Biochemist: How does the starting design, a 70-residue minibinder, sit on its target, a TRASH domain-containing protein from Lactobacillus?

The target is: MTKKEHRCGFCGEKLENDKPVFGDYFGLLYCSEKCLANRSLNHYYPTLREALEKEKKVPEKVCKVCGKDLTHANGITDHLFIDLNNHIFCSLECLGEWNHQFEADSWEEYYQFVFE

The binder starts as: QNPYVNPDFSEEENVIVWERQIRRLRREIAEARAEIAASDGRARRRWRRRLDRSQDMLADLERALAELLQ

Predicted structure:
Amino acid sequence: MTKKEHRCGFCGEKLENDKPVFGDYFGLLYCSEKCLANRSLNHYYPTLREALEKEKKVPEKVCKVCGKDLTHANGITDHLFIDLNNHIFCSLECLGEWNHQFEADSWEEYYQFVFE
Amino acid sequence: QNPYVNPDFSEEENVIVWERQIRRLRREIAEARAEIAASDGRARRRWRRRLDRSQDMLADLERALAELLQ
Repeated sequence: MTKKEHRCGFCGEKLENDKPVFGDYFGLLYCSEKCLANRSLNHYYPTLREALEKEKKVPEKVCKVCGKDLTHANGITDHLFIDLNNHIFCSLECLGEWNHQFEADSWEEYYQFVFE
Repeated sequence: QNPYVNPDFSEEENVIVWERQIRRLRREIAEARAEIAASDGRARRRWRRRLDRSQDMLADLERALAELLQ
């Protein structure tokens, strides 16, 4: 029974057997793509200057998904999103797309596919 | 302490999941390399981006697995 009750990796809600589950490339499970993206977000910086002040290391200057140049991120049109693996993105949408690997029709379907 | 460990799975179950993801990524890398060799122009650029993504993901997973098994 304990192996059958699982919770969303971000919001903590129980994963239902009659609703889709979403997975990142490490296999963590979420109740929605939005929860997946939010869980994967490590740091947000409105400008490159703020990122450099906090990280002490020059981040990658190009979005990993779309290739947008982030050298001049200004907090109005360009922002910096850094995930838990220190990859950089221009938006939460790109960060989510990078981290989103799969989905299954339910928790049970995922469990059977992965472990059986 | 590893943020990618699923707390609802045992350590053994997490390893099973990560090893399956690693095998999938290795297959995707091999496919992308073959498609790059067989294509040009826009298609080649698309496969090259997919290769880069899969290689980055594989490195991330291999690091996490090595840390977990220490």

Structural biologist: All structures and binding outcomes here are computed predictions, not measurements. The binder uses a loop and two helices. In the loop, Tyr4 lies against target Phe26, Leu84 and Asn85. Along the first helix, Glu13, Ile16 and Val17 meet target Phe115. Along the second, Met57, Asp60, Leu61 and Ala64 cover the target's Tyr25 and Phe26 patch.

Biochemist: After the E13R mutation, does binding go down?

Structural biologist: No, predicted binding stays about level. Arginine rests on target Phe115 as glutamate does, suggesting that contact tolerates either charge. The start remains our working design.

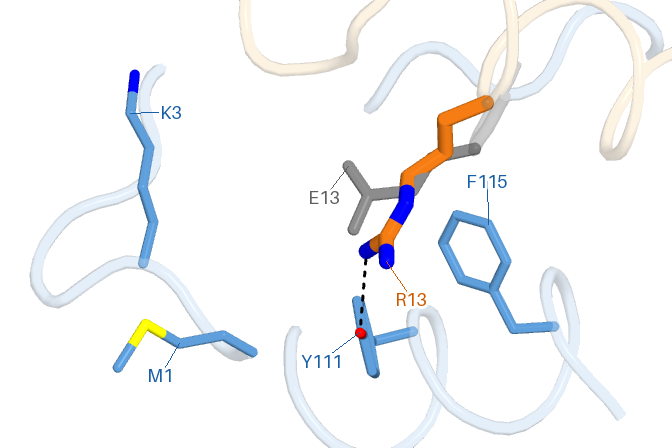
E13R, with the old side chain gray, the new one orange, and target residues including Tyr111 and Phe115 blue. Only one of the repeated predictions is pictured each time, with dashes for its possible hydrogen bonds; a bond that most other predictions lack is treated as absent in the text.

Biochemist: With P3E, would the complex be more or less stable?

Structural biologist: About equally stable in the model, so it isn't kept. Proline's contact with target Leu84 goes, but the hydrogen bond to target Arg39 survives, being made by the binder's backbone.

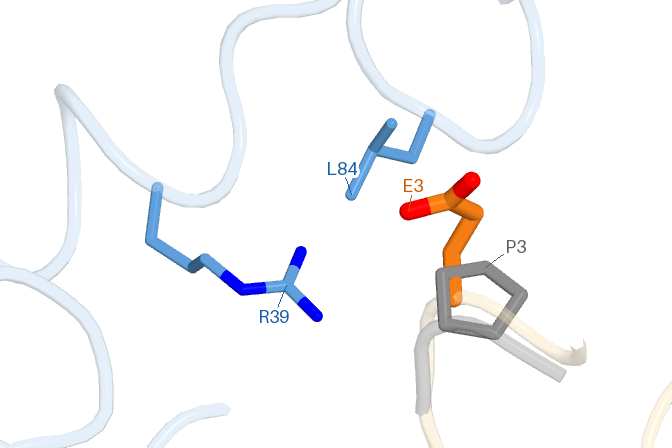
P3E beside target Arg39 and Leu84.

Biochemist: Is R53L with M57N and A64Y an improvement or a regression?

Structural biologist: A predicted regression, with no reliable placement of the binder. Leucine cannot reproduce Arg53's hydrogen bonding to the target backbone at Glu97 and Trp98, and asparagine offers target Tyr25 less nonpolar surface than methionine. No single mutation can be blamed, though.

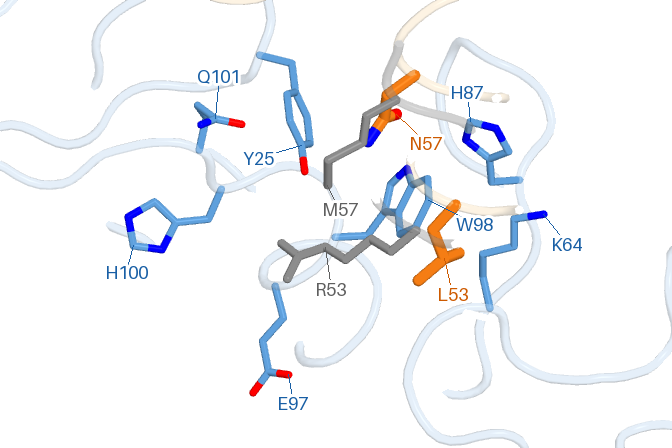
M57N and R53L near target Tyr25, Glu97 and Trp98.

Biochemist: Say what R24G does to the interaction.

Structural biologist: It is predicted to loosen it, leaving the pose uncertain. Glycine removes the side chain lying against target Gln101 and may also destabilize the helix.

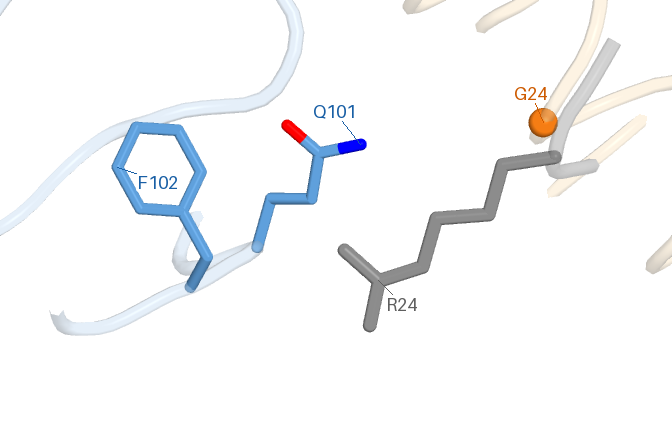
R24G beside target Gln101 and Phe102.

Biochemist: Does binding drop with V17Y, D56L and A64I?

Structural biologist: Yes, predicted binding drops, and the new contacts can't be trusted. Binder Val17 fits against target Gly27 and Phe115, and Ala64 against target Phe26, so larger residues might crowd them. Leucine also forfeits Asp56's salt bridge to target Lys64.

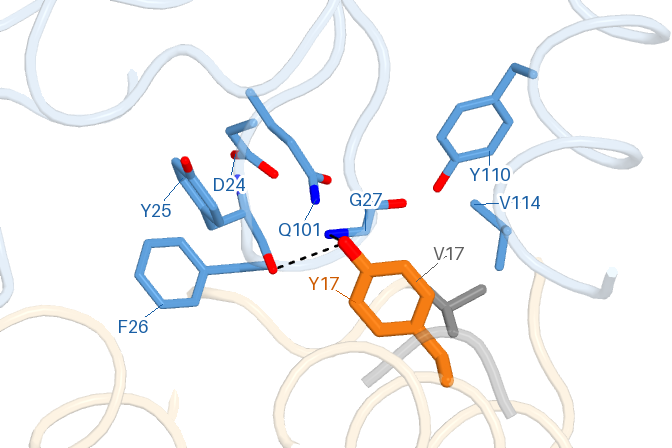
V17Y near target Phe26, Gly27 and Tyr110.

Biochemist: Would Q21Y make the complex more or less stable?

Structural biologist: About equally stable, as modelled. Tyrosine still touches target Tyr25 and adds Gly27, but loses glutamine's hydrogen bond to the Tyr25 backbone. Those effects may cancel, and Gln21 stays.

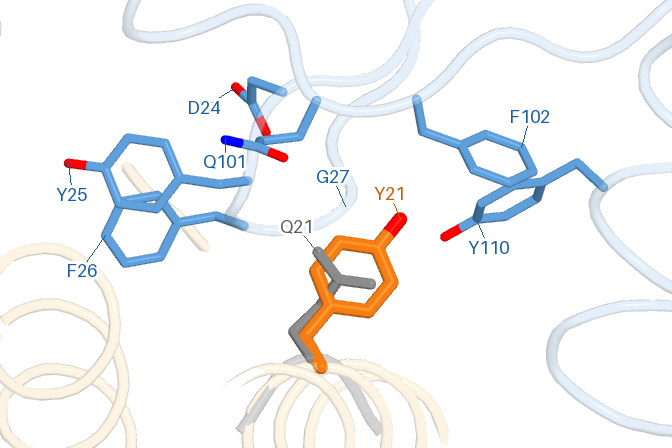
Q21Y beside target Tyr25 and Gly27.

Biochemist: Are P3M, D60N and L61F together an improvement or a regression?

Structural biologist: A predicted regression, without a dependable pose. Binder Asp60 hydrogen-bonds to target Tyr25 and His87, while Leu61 nestles against target Tyr25 and Phe26. A rigid phenylalanine might fit poorly there, but its effect isn't isolated.

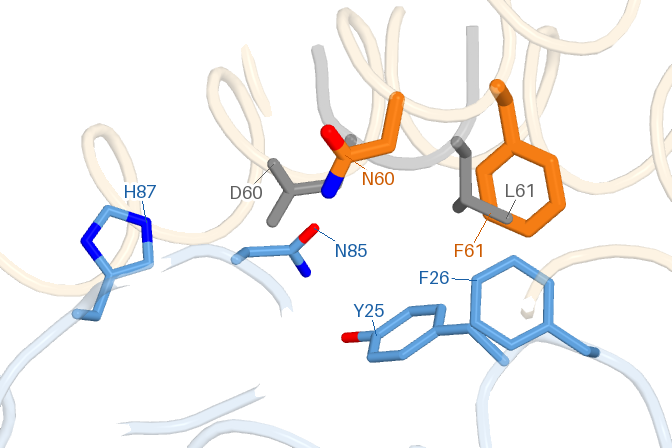
D60N and L61F near target Tyr25 and Phe26.

Biochemist: What do F9Y, E13R and D60Q do to the interaction?

Structural biologist: Nothing notable; the predicted interaction holds, and they aren't adopted. Arg13 gains a hydrogen bond to target Tyr111, while Tyr9 loses target His6 and Tyr110. Gln60 hydrogen-bonds to target Asn85 but gives up aspartate's other partners.

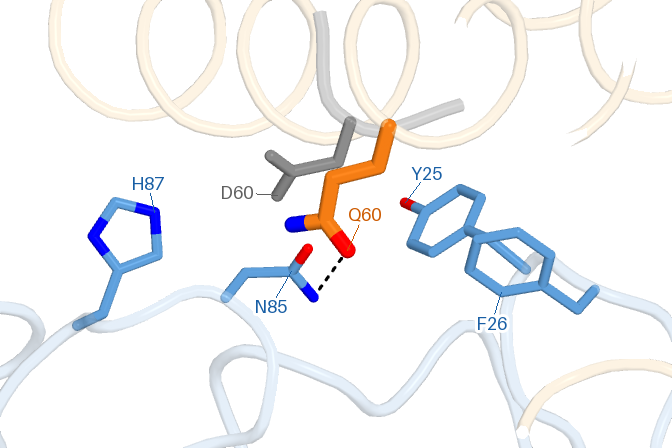
D60Q near target Tyr25, Asn85 and His87.

Biochemist: After E28M, does binding go down?

Structural biologist: Yes, predicted binding falls, and the binder's placement becomes doubtful. Glu28 only grazes target Gln101, so the contacts don't explain the loss.

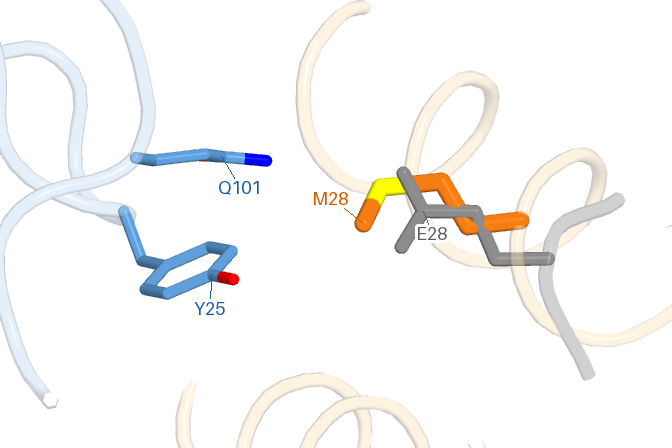
E28M near target Tyr25 and Gln101.

Biochemist: With Y4N, D60N and A64Y, would the complex be more or less stable?

Structural biologist: Less stable in the prediction, with an unsettled pose. Asparagine lacks the ring that Tyr4 lays against target Phe26 and Leu84, and tyrosine at binder position 64 may crowd that same Phe26. Any of the three could contribute.

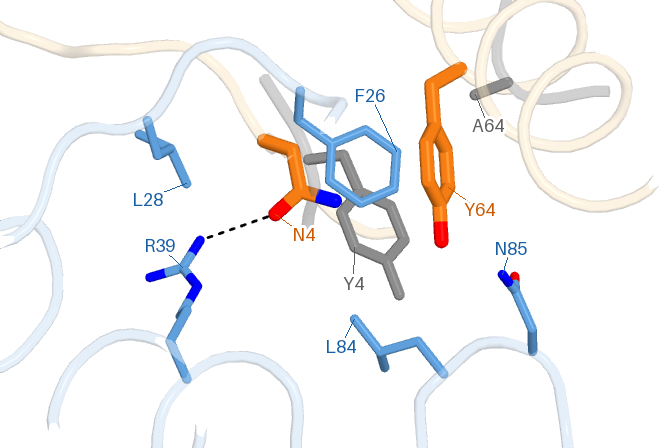
Y4N and A64Y near target Phe26, Leu84 and Asn85.

Biochemist: Is D60Q alone an improvement or a regression?

Structural biologist: A predicted improvement, and it becomes the working design. Glutamine keeps contact with target Phe26 and Asn85 but loses aspartate's hydrogen bonds to target Tyr25 and His87. Elsewhere, binder Asn6 gains a hydrogen bond to the target's Gly27 backbone. A neutral amide may cost less to bury beside aromatic rings than a charge does; the accompanying mutations apparently masked that benefit earlier.

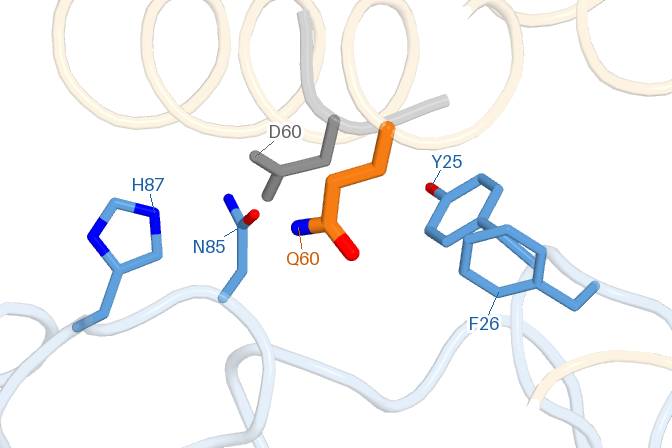
D60Q beside target Tyr25, Phe26, Asn85 and His87.

Biochemist: Say what S10T, N14Q and Q60N do.

Structural biologist: The predicted interaction holds about level, so the working design stays. Neither residue at position 10 steadily touches the target, while Gln14 newly hydrogen-bonds to the target's Phe26 backbone. The shorter Asn60 hydrogen-bonds to target Asn85 but loses Phe26, perhaps an even trade.

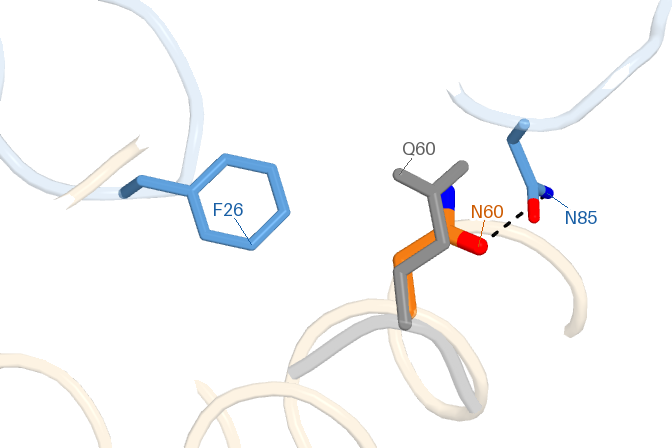
Q60N beside target Phe26 and Asn85.

Biochemist: Does binding fall with Y4F and R63K?

Structural biologist: Yes, it is predicted to fall. Phe4 retains tyrosine's contacts with target Phe26 and Leu84, whereas Lys63 loses arginine's hydrogen bond to target Asn85. That loss is a plausible cause, though the missing tyrosine hydroxyl could also matter.

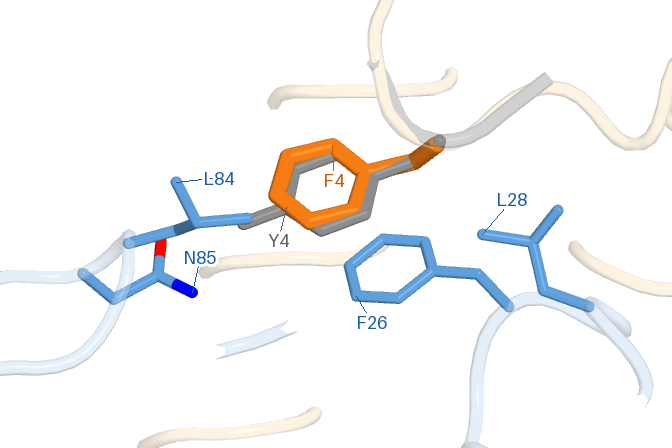
Y4F beside target Phe26 and Leu84.

Biochemist: Would P3R with F9L make the complex more or less stable?

Structural biologist: More stable, as modelled, and both join the working design. Arg3 keeps the backbone hydrogen bond to target Arg39 and adds contact with target Leu84, despite bringing like charges close. Leu9 trades phenylalanine's partners, target His6 and Phe115, for Thr2 and Tyr111, and binder Asn6 gains a hydrogen bond to that tyrosine. The loop may seat better, but neither mutation can take sole credit.

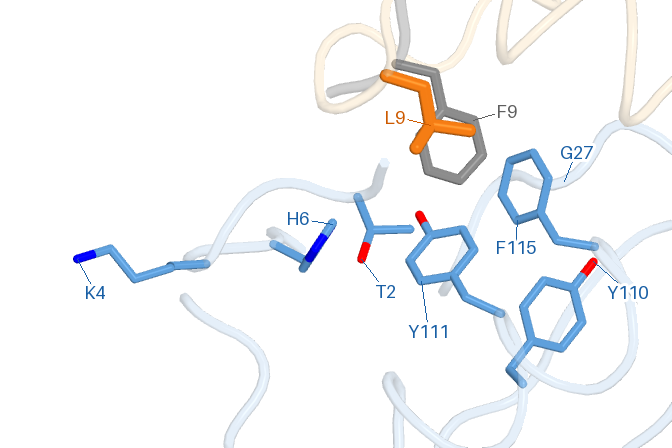
F9L among target Thr2, His6, Tyr111 and Phe115.

Biochemist: Is the step with N6K, L9F and R20Y an improvement or a regression?

Structural biologist: A large predicted regression. Lys6 loses asparagine's hydrogen bonds to target Tyr111 and the Gly27 backbone. Tyr20 rests on target Phe113 and Val114 without arginine's bond to the target's Glu116 backbone, and Phe9 returns to its former partners. Losing these polar anchors together probably hurts.

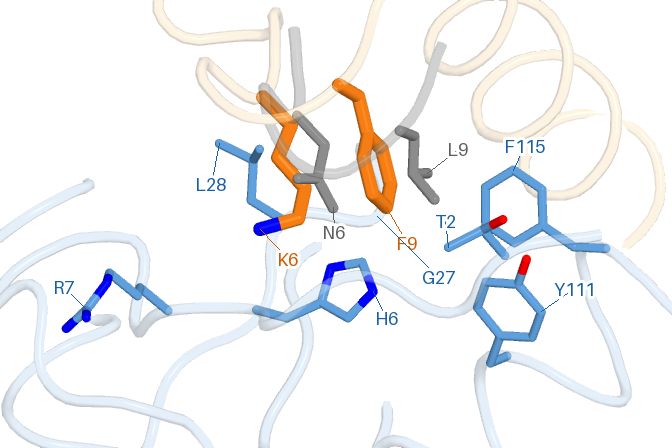
L9F and N6K near target His6, Gly27 and Tyr111.

Biochemist: What do Q21Y, M57R and L61Y do to the interaction?

Structural biologist: They are predicted to loosen it greatly, leaving no trustworthy pose. All three original residues touch target Tyr25, so larger replacements may overcrowd it. Q21Y alone was tolerated in the starting design, which points toward the other two or the combination.

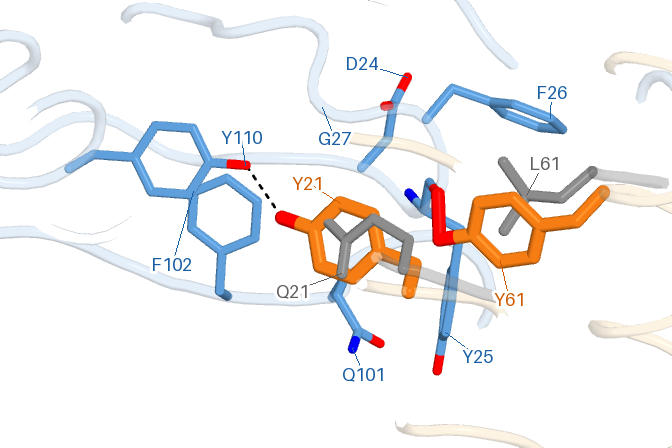
Q21Y and L61Y around target Tyr25 and Phe26.

Biochemist: After E28Q, M57Q and A64S, does binding go down?

Structural biologist: No, predicted binding goes up instead, and all three are carried forward. Gln28 hydrogen-bonds to target Gln101, where glutamate had come to bond with target Tyr25. Gln57 keeps methionine's contact with Tyr25 and adds hydrogen bonds to target Gln101 and the Trp98 backbone. Ser64, like alanine, sits against target Phe26. Amides seem to suit this polar rim, although the individual contributions are unresolved.

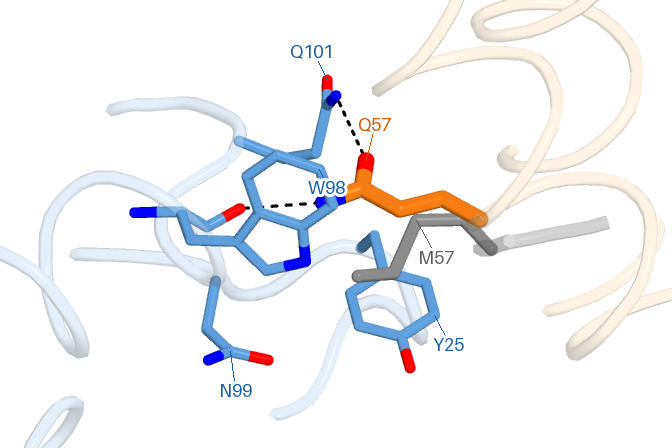
M57Q beside target Tyr25, Trp98 and Gln101.

Biochemist: With E13I, R24D and Q57E, would the complex be more or less stable?

Structural biologist: Far less stable by prediction, and the binder can't be placed with confidence. Aspartate lacks the reach that takes Arg24 to target Phe102, and charged glutamate cannot donate Gln57's hydrogen bond to the target backbone. Either could matter, as could replacing Glu13 beside target Met1 and Phe115.

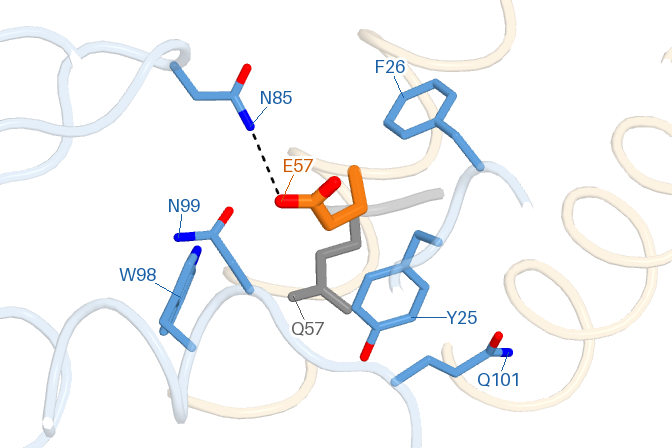
Q57E near target Tyr25, Trp98 and Gln101.

Biochemist: Which design comes out best overall?

Structural biologist: The one carrying P3R, F9L, E28Q, M57Q, D60Q and A64S. It is predicted to bind far better than the start, with a confidently modelled interface.

Its sequence is: QNRYVNPDLSEEENVIVWERQIRRLRRQIAEARAEIAASDGRARRRWRRRLDRSQDQLAQLERSLAELLQ

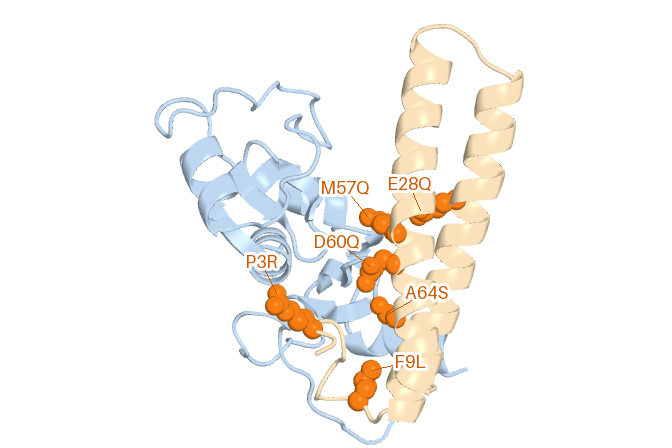
The final complex, with the target pale blue, the binder pale orange, and side chains that differ from the start as orange spheres.

Biochemist: So what does this target want from a binder?

Structural biologist: The predictions favor covering target Tyr25 and Phe26 with a mix of nonpolar and neutral polar side chains: binder Tyr4, Trp18 and Leu61, glutamines at 21, 57 and 60, and something small at 64. Binder Ile16 and Val17 supply compact nonpolar contacts to target Phe115, while Asn6 and Leu9 engage target Tyr111.

Around that core, they favor hydrogen bonding from binder Gln28 and Arg53, and keeping the long arginines at 20, 24 and perhaps 63. Positions 3 and 13 tolerate changes of charge. The clearest things to avoid are glycine at 24 and methionine at 28. Combined mutations also argue, less specifically, against extra bulk at 17, 61 and 64, and against acids at 24 and 57.